# Nanobody designs against a phage gp6-like head-tail connector protein

The nanobody covers a patch of the phage gp6-like head-tail connector protein formed by two helices and their adjoining loops. Alanine, leucine and aromatic side chains make part of this surface hydrophobic, with polar and charged residues close by.

Target sequence: MAEPLTLTEVKEYLRIDGEEENALLTALLSAAISHSENYLQAPLPSETPTPVKQALLILIGHFYEQRMGEDIPNVVYVLLSPYRAHLW

Starting nanobody: QVQLVESGGGLVQPGGSLRLSCVASGFTISNYIMNWFRQAPGKEREFVAGVISAINLTYYADSVKGRFTVSRDDAKNTVYLQMNSLKPEDTGVYYCKRNRLRYSPALWGQGTQVTVSS

In silico complex, binder last:
Amino acid sequence: MAEPLTLTEVKEYLRIDGEEENALLTALLSAAISHSENYLQAPLPSETPTPVKQALLILIGHFYEQRMGEDIPNVVYVLLSPYRAHLW
Amino acid sequence: QVQLVESGGGLVQPGGSLRLSCVASGFTISNYIMNWFRQAPGKEREFVAGVISAINLTYYADSVKGRFTVSRDDAKNTVYLQMNSLKPEDTGVYYCKRNRLRYSPALWGQGTQVTVSS
């Protein structure tokens, strides 16, 4: 309930089999949640909406691919923006 | 030629410390997720520790948290594993791994033996 994504969902998105990368994926999910909550200026909703889940998955993929020198895809912020606290 | 060469293994008593090194050639370690794995005789290879270069984050298996520290020295193109408070169950061959990327396959070193014995 408190977890916005399961490792199973992350593995399905990234097409990863097996358990070898569980610690990595857990760390990436934690980083994606922290990044999103910083942008939202609020905790993630308790029932994570589908657009927020998709934004988290895109963030995890971005970090997983080690895209040095590339910006986070703008679509992440488009998906998150409806949930942002009123900070302008 | 790309390769990873581990060193620093050895025989140590319980409670002791070792520092493993993994020197990379043919690529730049800061462009990749770098990992340490280990394999005890008769067991499957298991994750130990890693570093995610893009966000400069380290992560660990529960069995080694608080005892092991992974780090990197980009100038020497080397990843380290500092192992403290070693236990007999830490015995095994320790491998350095470069994680796969879209166009680069995963790369494994040949391993270095760590033996913790009273």

All structures and outcomes here are computed predictions, and none is a measurement. Residues are numbered sequentially along each chain, not by an antibody scheme.

In the starting model, the binder's CDR2 lies against target Ala23, Leu24, Ala27, Leu28 and Phe63. CDR1 meets target Leu24 and Gln66, while CDR3 reaches Glu21 and the stretch from Tyr64 to Arg67. Each design mutates the best binder so far, called the parent, and is compared with it.

1. Ile55Phe+Asn99Asp is expected to hurt badly. In the parent, binder Ile55 rests on target Phe63 and binder Asn99 hydrogen-bonds to target Glu21, but the mutant cannot be placed reliably. Aspartate may repel the glutamate, or phenylalanine may be too bulky; the pair does not separate these possibilities. The starting design remains the parent.

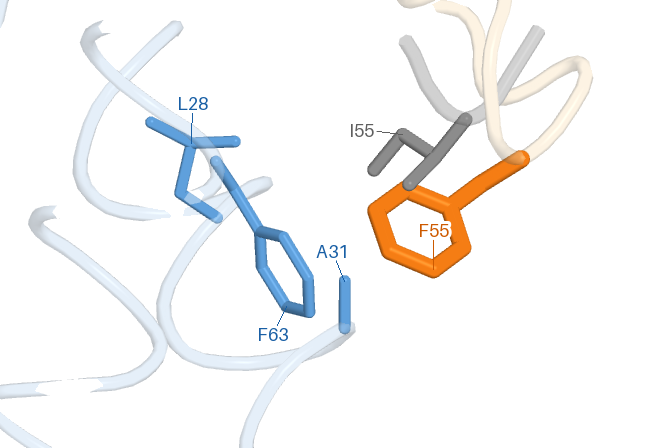
Ile55Phe, with the old side chain in gray, the new one in orange, and target Leu28, Ala31 and Phe63 in blue. Only one of the repeated predictions is pictured each time, with dashes for its possible hydrogen bonds; the text goes by what most predictions agree on, which may be fewer bonds.

2. Asn99Gly is computed to be unfavorable and is dropped. Glycine has no side chain to replace the hydrogen bond to target Glu21, and the model finds no dependable binding position. Added flexibility in CDR3 could also contribute.

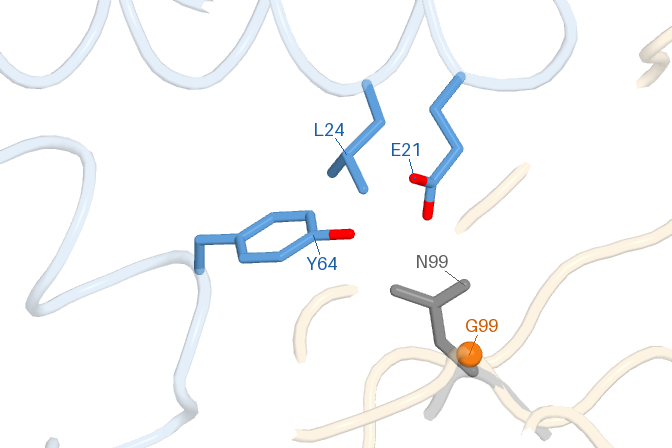
Asn99Gly beside target Glu21, Leu24 and Tyr64.

3. Ile52Phe is expected to help, and this design becomes the parent. The CDR2 isoleucine contacts target Leu24 and Leu28, whereas phenylalanine lies against Phe63, Gln66 and Met68, a surface that plausibly suits a broad, flat ring. Binder Ile33 and Arg100 gain backbone hydrogen bonds to target Gln66 as binder Ala54 loses its own, and binder Leu101 leaves target Glu65.

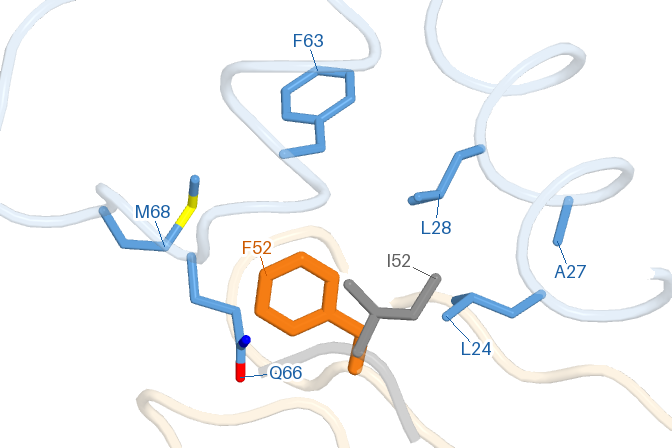
Ile52Phe among target Leu24, Ala27, Leu28, Phe63, Gln66 and Met68.

4. The computed effect of Ile33Val, in CDR1, is unfavorable, so isoleucine stays. Valine, one carbon smaller, still touches target Leu24 but loses both the packing and the backbone hydrogen bond with Gln66. Binder Arg100 loses its bond to that glutamine too. New contacts from binder Phe52 to target Leu28 and binder Trp108 to target Glu20 apparently do not compensate.

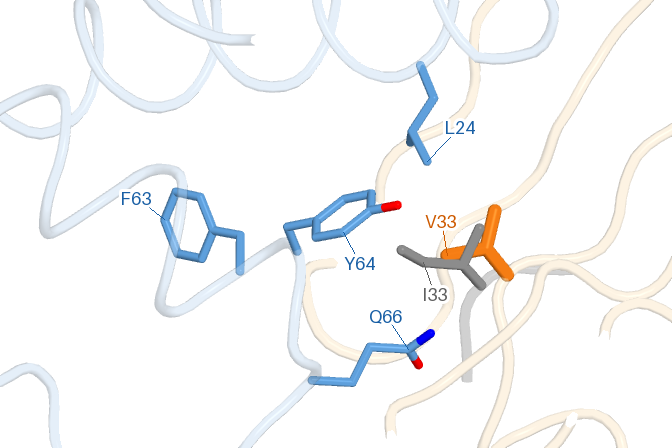
Ile33Val with target Leu24, Phe63, Tyr64 and Gln66.

5. Tyr32His+Asn99Leu is computed to be favorable, and both mutations are carried forward. In CDR1, residue 32 only grazes target Gln66 as either tyrosine or histidine. In CDR3, residue 99 trades its hydrogen bond to target Glu21 for nonpolar contact with Leu24 and Tyr64. That trade is the more visible change, although the gain cannot be assigned to either mutation alone.

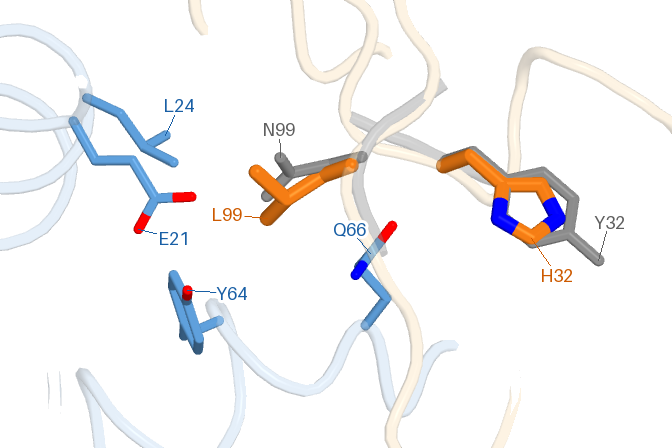
Tyr32His+Asn99Leu near target Glu21, Leu24, Tyr64 and Gln66.

6. Tyr59Ser is expected to hurt severely and is discarded. The parent's CDR2 tyrosine spans target Ala23, Leu24 and Ala27, where the small alanines leave room for a ring to lie along the helix. Serine is probably too short and polar to cover them, and the model no longer settles on a complex.

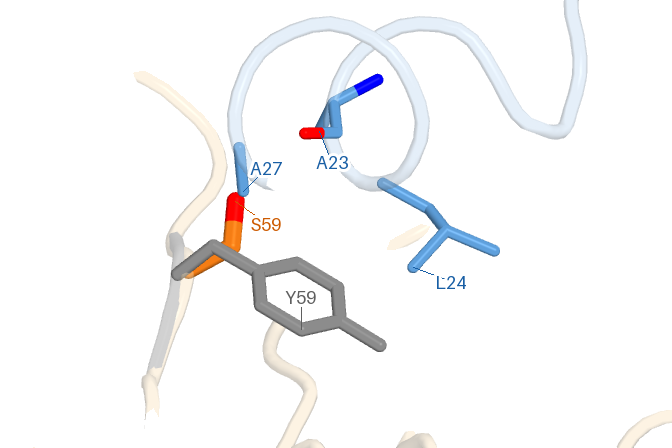
Tyr59Ser laid onto the parent's pose, with target Ala23, Leu24 and Ala27.

7. Together, Ile33Tyr+Leu57Val is computed to be strongly unfavorable, leaving the parent in place. Binder Ile33 ordinarily contacts target Leu24 and Gln66, and binder Leu57, in CDR2, contacts target Ala27 and Leu28. The mutant's placement is too uncertain to read. A tyrosine might crowd the space that isoleucine fills, but this design alone cannot show which mutation is responsible.

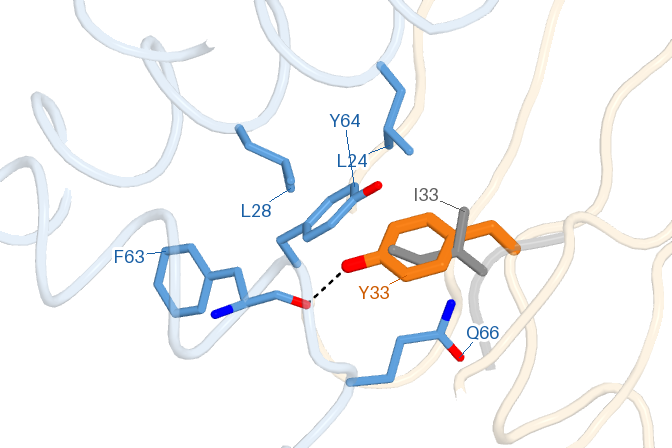
Ile33Tyr with target Leu24, Leu28, Phe63, Tyr64 and Gln66.

8. Leu57Val+Leu101Gly is expected to help and gives the new parent. Binder Val57 keeps target Ala27 and releases Leu28. In CDR3, Leu101 presses on target Gln66, while Gly101 only brushes Glu65 and Gln66. Neighboring binder Arg102 gains a backbone-to-backbone hydrogen bond with target Glu65 and packs against Glu65 and Arg67, perhaps because glycine lets the loop settle closer. Binder Phe37 loses target Glu20, and binder Leu99 loosens from target Leu24 and Tyr64. Neither mutation is isolated, but the tolerance of Val57 here points to Ile33Tyr as the likelier problem in design 7.

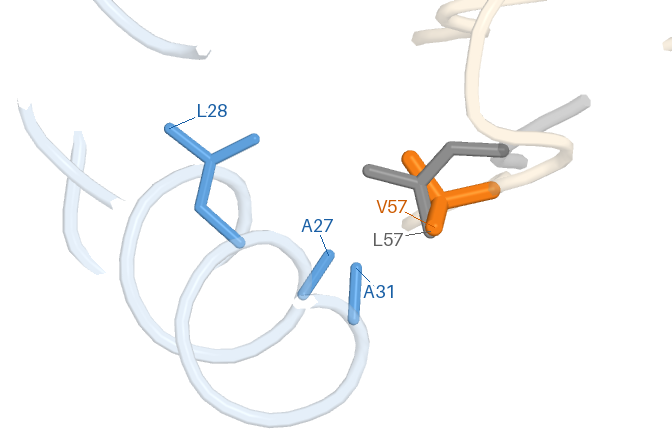
Leu57Val beside target Ala27, Leu28 and Ala31.

9. For Asn31Ile+Ile55Thr, the computed result is very unfavorable, and neither is kept. In CDR1, residue 31 gives up target Met68 for a glancing touch on Gln66. In CDR2, the smaller, more polar Thr55 loses target Phe63 and finds no lasting partner. Binder Phe52 also loses target Gln66, and binder Val57 loses target Ala27, suggesting a wider loosening of CDR2.

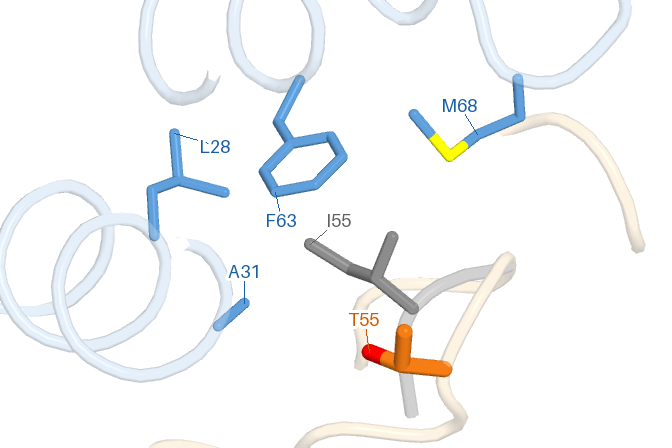
Ile55Thr with target Leu28, Ala31, Phe63 and Met68.

10. Ala54Trp is expected to hurt, so the parent keeps alanine. This small CDR2 residue touches target Met68, whereas tryptophan spreads across His62, Phe63, Gln66, Arg67 and Met68. Meanwhile, binder Phe52 loses its contact with that methionine. The two rings may compete for the same surface, so that covering more of the target brings no benefit.

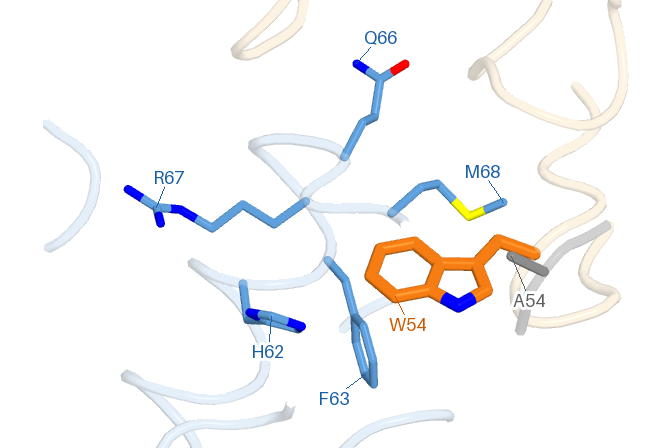
Ala54Trp against target His62, Phe63, Gln66, Arg67 and Met68.

11. His32Tyr+Val57Leu, which restores two starting residues, is computed to be unfavorable and is set aside. Binder residue 32 still only skims target Gln66. Leu57 reaches target Leu28 and Ala31 as well as Ala27, and binder Leu99 gains a backbone hydrogen bond to target Gln66. These added contacts do not explain the result, which implies only that His32, Val57 or their combination is preferred in this parent.

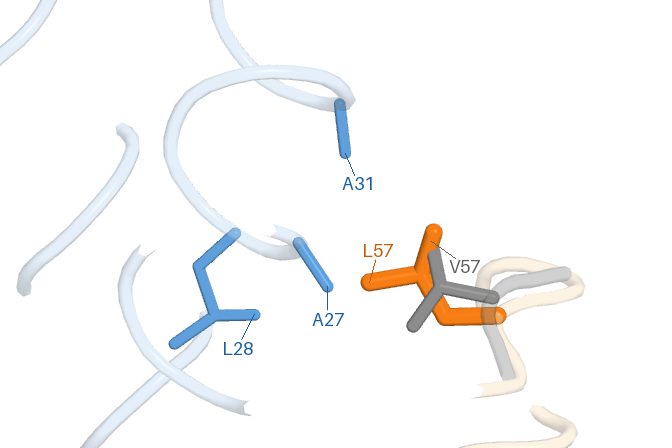
Val57Leu beside target Ala27, Leu28 and Ala31.

12. Tyr59Gln is expected to hurt greatly, and tyrosine is retained. As with serine, no trustworthy pose emerges once the ring over target Ala23, Leu24 and Ala27 is gone. Glutamine is longer than serine but flexible and polar, so the two designs together suggest that this helix needs a broad hydrophobic face against it.

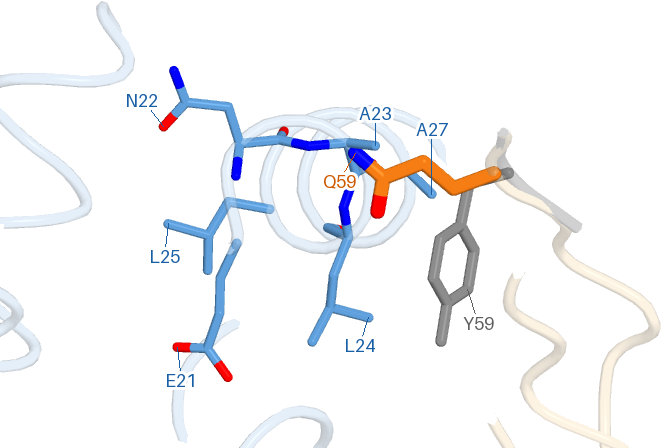
Tyr59Gln laid onto the parent's pose, with target Glu21, Asn22, Ala23, Leu24, Leu25 and Ala27.

13. Phe52Arg is computed to be highly unfavorable and goes no further. The parent's ring contacts target Phe63, Gln66 and Met68, while the arginine design has no well-defined position on the target. Placing a positive charge on this largely nonpolar patch, near target Arg67, is a plausible cost.

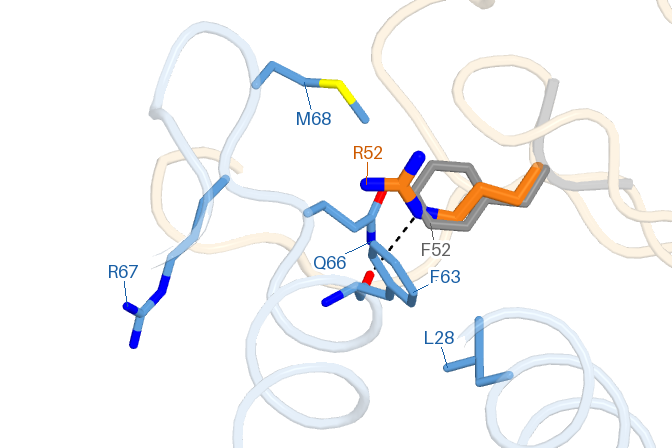
Phe52Arg among target Leu28, Phe63, Gln66, Arg67 and Met68.

14. In CDR3, Arg102Asn+Tyr103Phe is expected to hurt a great deal, so the parent stands. Binder Asn102 preserves the backbone bond to target Glu65 and the packing on Glu65 and Arg67, and it replaces a like-charge approach to Arg67 with a hydrogen bond. Binder Tyr103 hydrogen-bonds to and rests against target Glu70, but phenylalanine lacks the hydroxyl and hardly reaches it. Losing Glu70 is the more apparent explanation, though a cost from Asn102 is not excluded.

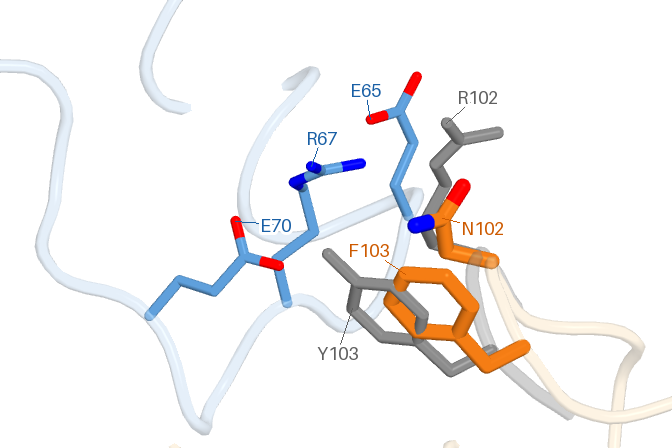
Arg102Asn+Tyr103Phe with target Glu65, Arg67 and Glu70.

15. Phe52Val is computed to be unfavorable and is not adopted. Valine holds target Met68 and picks up Leu28, but loses Phe63 and Gln66. Elsewhere, binder His32 and Leu99 gain hydrogen bonds to target Gln66, binder Ile33 meets target Tyr64, and binder Arg102 stops packing against target Glu65. Like the starting isoleucine, valine is hydrophobic yet seems to lack the ring's reach.

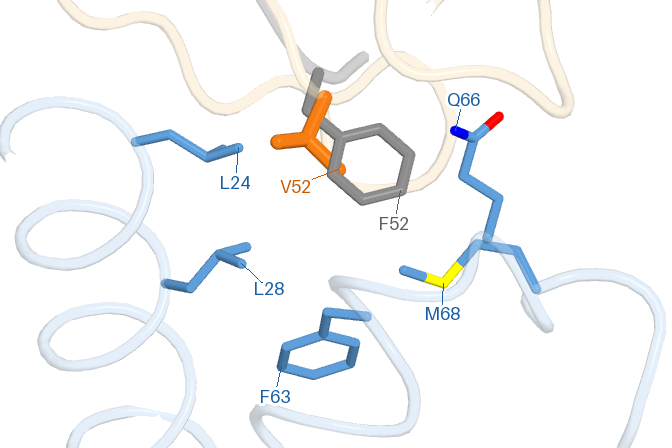
Phe52Val with target Leu24, Leu28, Phe63, Gln66 and Met68.

16. Leu99Tyr is expected to hurt sharply, and leucine stays. The parent's leucine lightly touches target Glu21, Leu24 and Gln66. Tyrosine packs against and hydrogen-bonds to target Tyr64 and adds a backbone bond to Gln66. However, binder Arg100 loses its backbone bond to target Gln66, and binder Arg102 loses its backbone bond and packing with target Glu65 while gaining a bond to the backbone of target Leu14. The larger residue appears to pull CDR3 out of alignment.

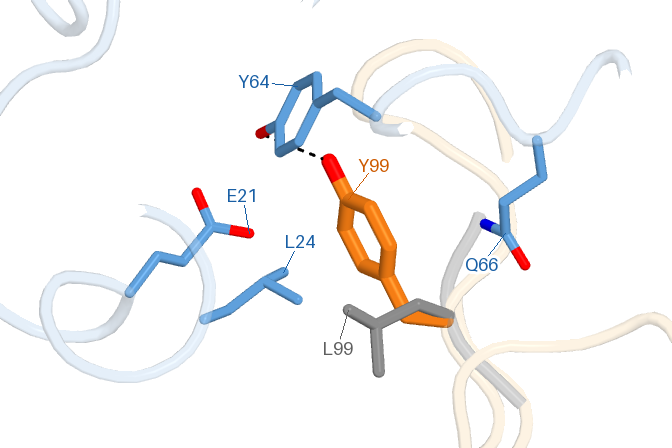
Leu99Tyr near target Glu21, Leu24, Tyr64 and Gln66.

17. Arg102Lys is computed to be about neutral, so the parent is unchanged. Lysine keeps the backbone hydrogen bond with target Glu65, the packing on Glu65 and Arg67, and the positive charge near Arg67. Arginine's guanidinium group therefore seems to offer nothing essential here.

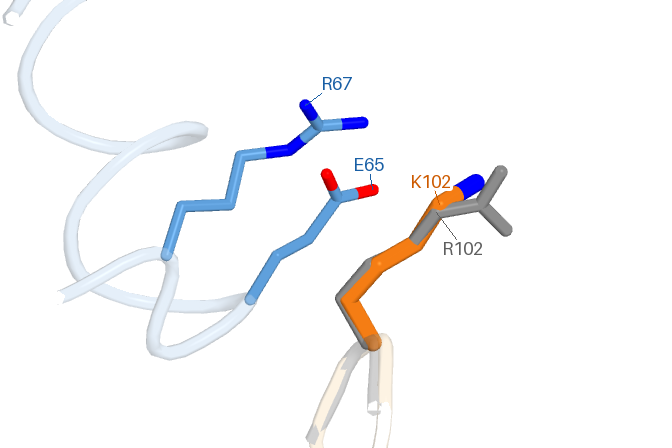
Arg102Lys beside target Glu65 and Arg67.

The best overall is design 8, which carries Tyr32His+Ile52Phe+Leu57Val+Asn99Leu+Leu101Gly. It is computed to be far more favorable than the starting nanobody, with moderate confidence in the modelled interface.

Final nanobody: QVQLVESGGGLVQPGGSLRLSCVASGFTISNHIMNWFRQAPGKEREFVAGVFSAINVTYYADSVKGRFTVSRDDAKNTVYLQMNSLKPEDTGVYYCKRLRGRYSPALWGQGTQVTVSS

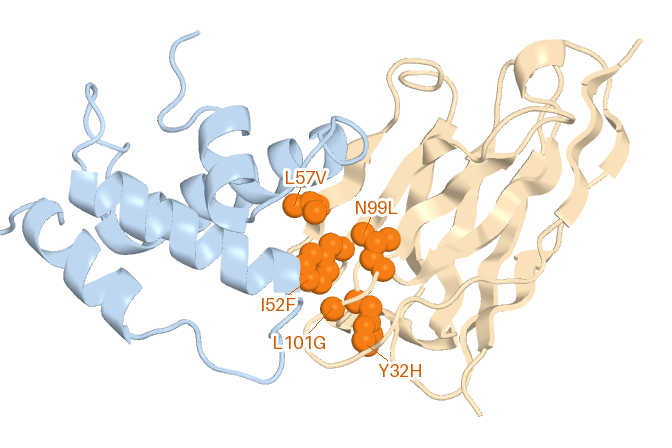
The final complex, with the target in pale blue, the binder in pale orange, and side chains that differ from the start as orange spheres.

On this target, the predictions favor a hydrophobic CDR2 built around two aromatic residues: Phe52 against target Phe63, Gln66 and Met68, and Tyr59 across target Ala23, Leu24 and Ala27. Smaller aliphatic residues or arginine at 52, and serine or glutamine at 59, are disfavored. In CDR1, Ile33 appears to be the size that bridges target Leu24 and Gln66. Binder Ile55 on target Phe63 and binder Asn31 on target Met68 also look worth keeping, although they are changed only alongside another mutation.

In CDR3, the predictions favor backbone hydrogen bonds from binder residues 100 and 102 to target Gln66 and Glu65, with arginine or lysine about equally suitable at 102. Paired mutations lend more tentative support to Leu99, Gly101 and a Tyr103 hydroxyl directed at target Glu70, as well as to His32 and Val57 in the other loops. Large rings at 54 and 99, and probably at 33, are best avoided. At 54 and 99 they make new contacts but displace those of their neighbors, and the exchange is expected to hurt.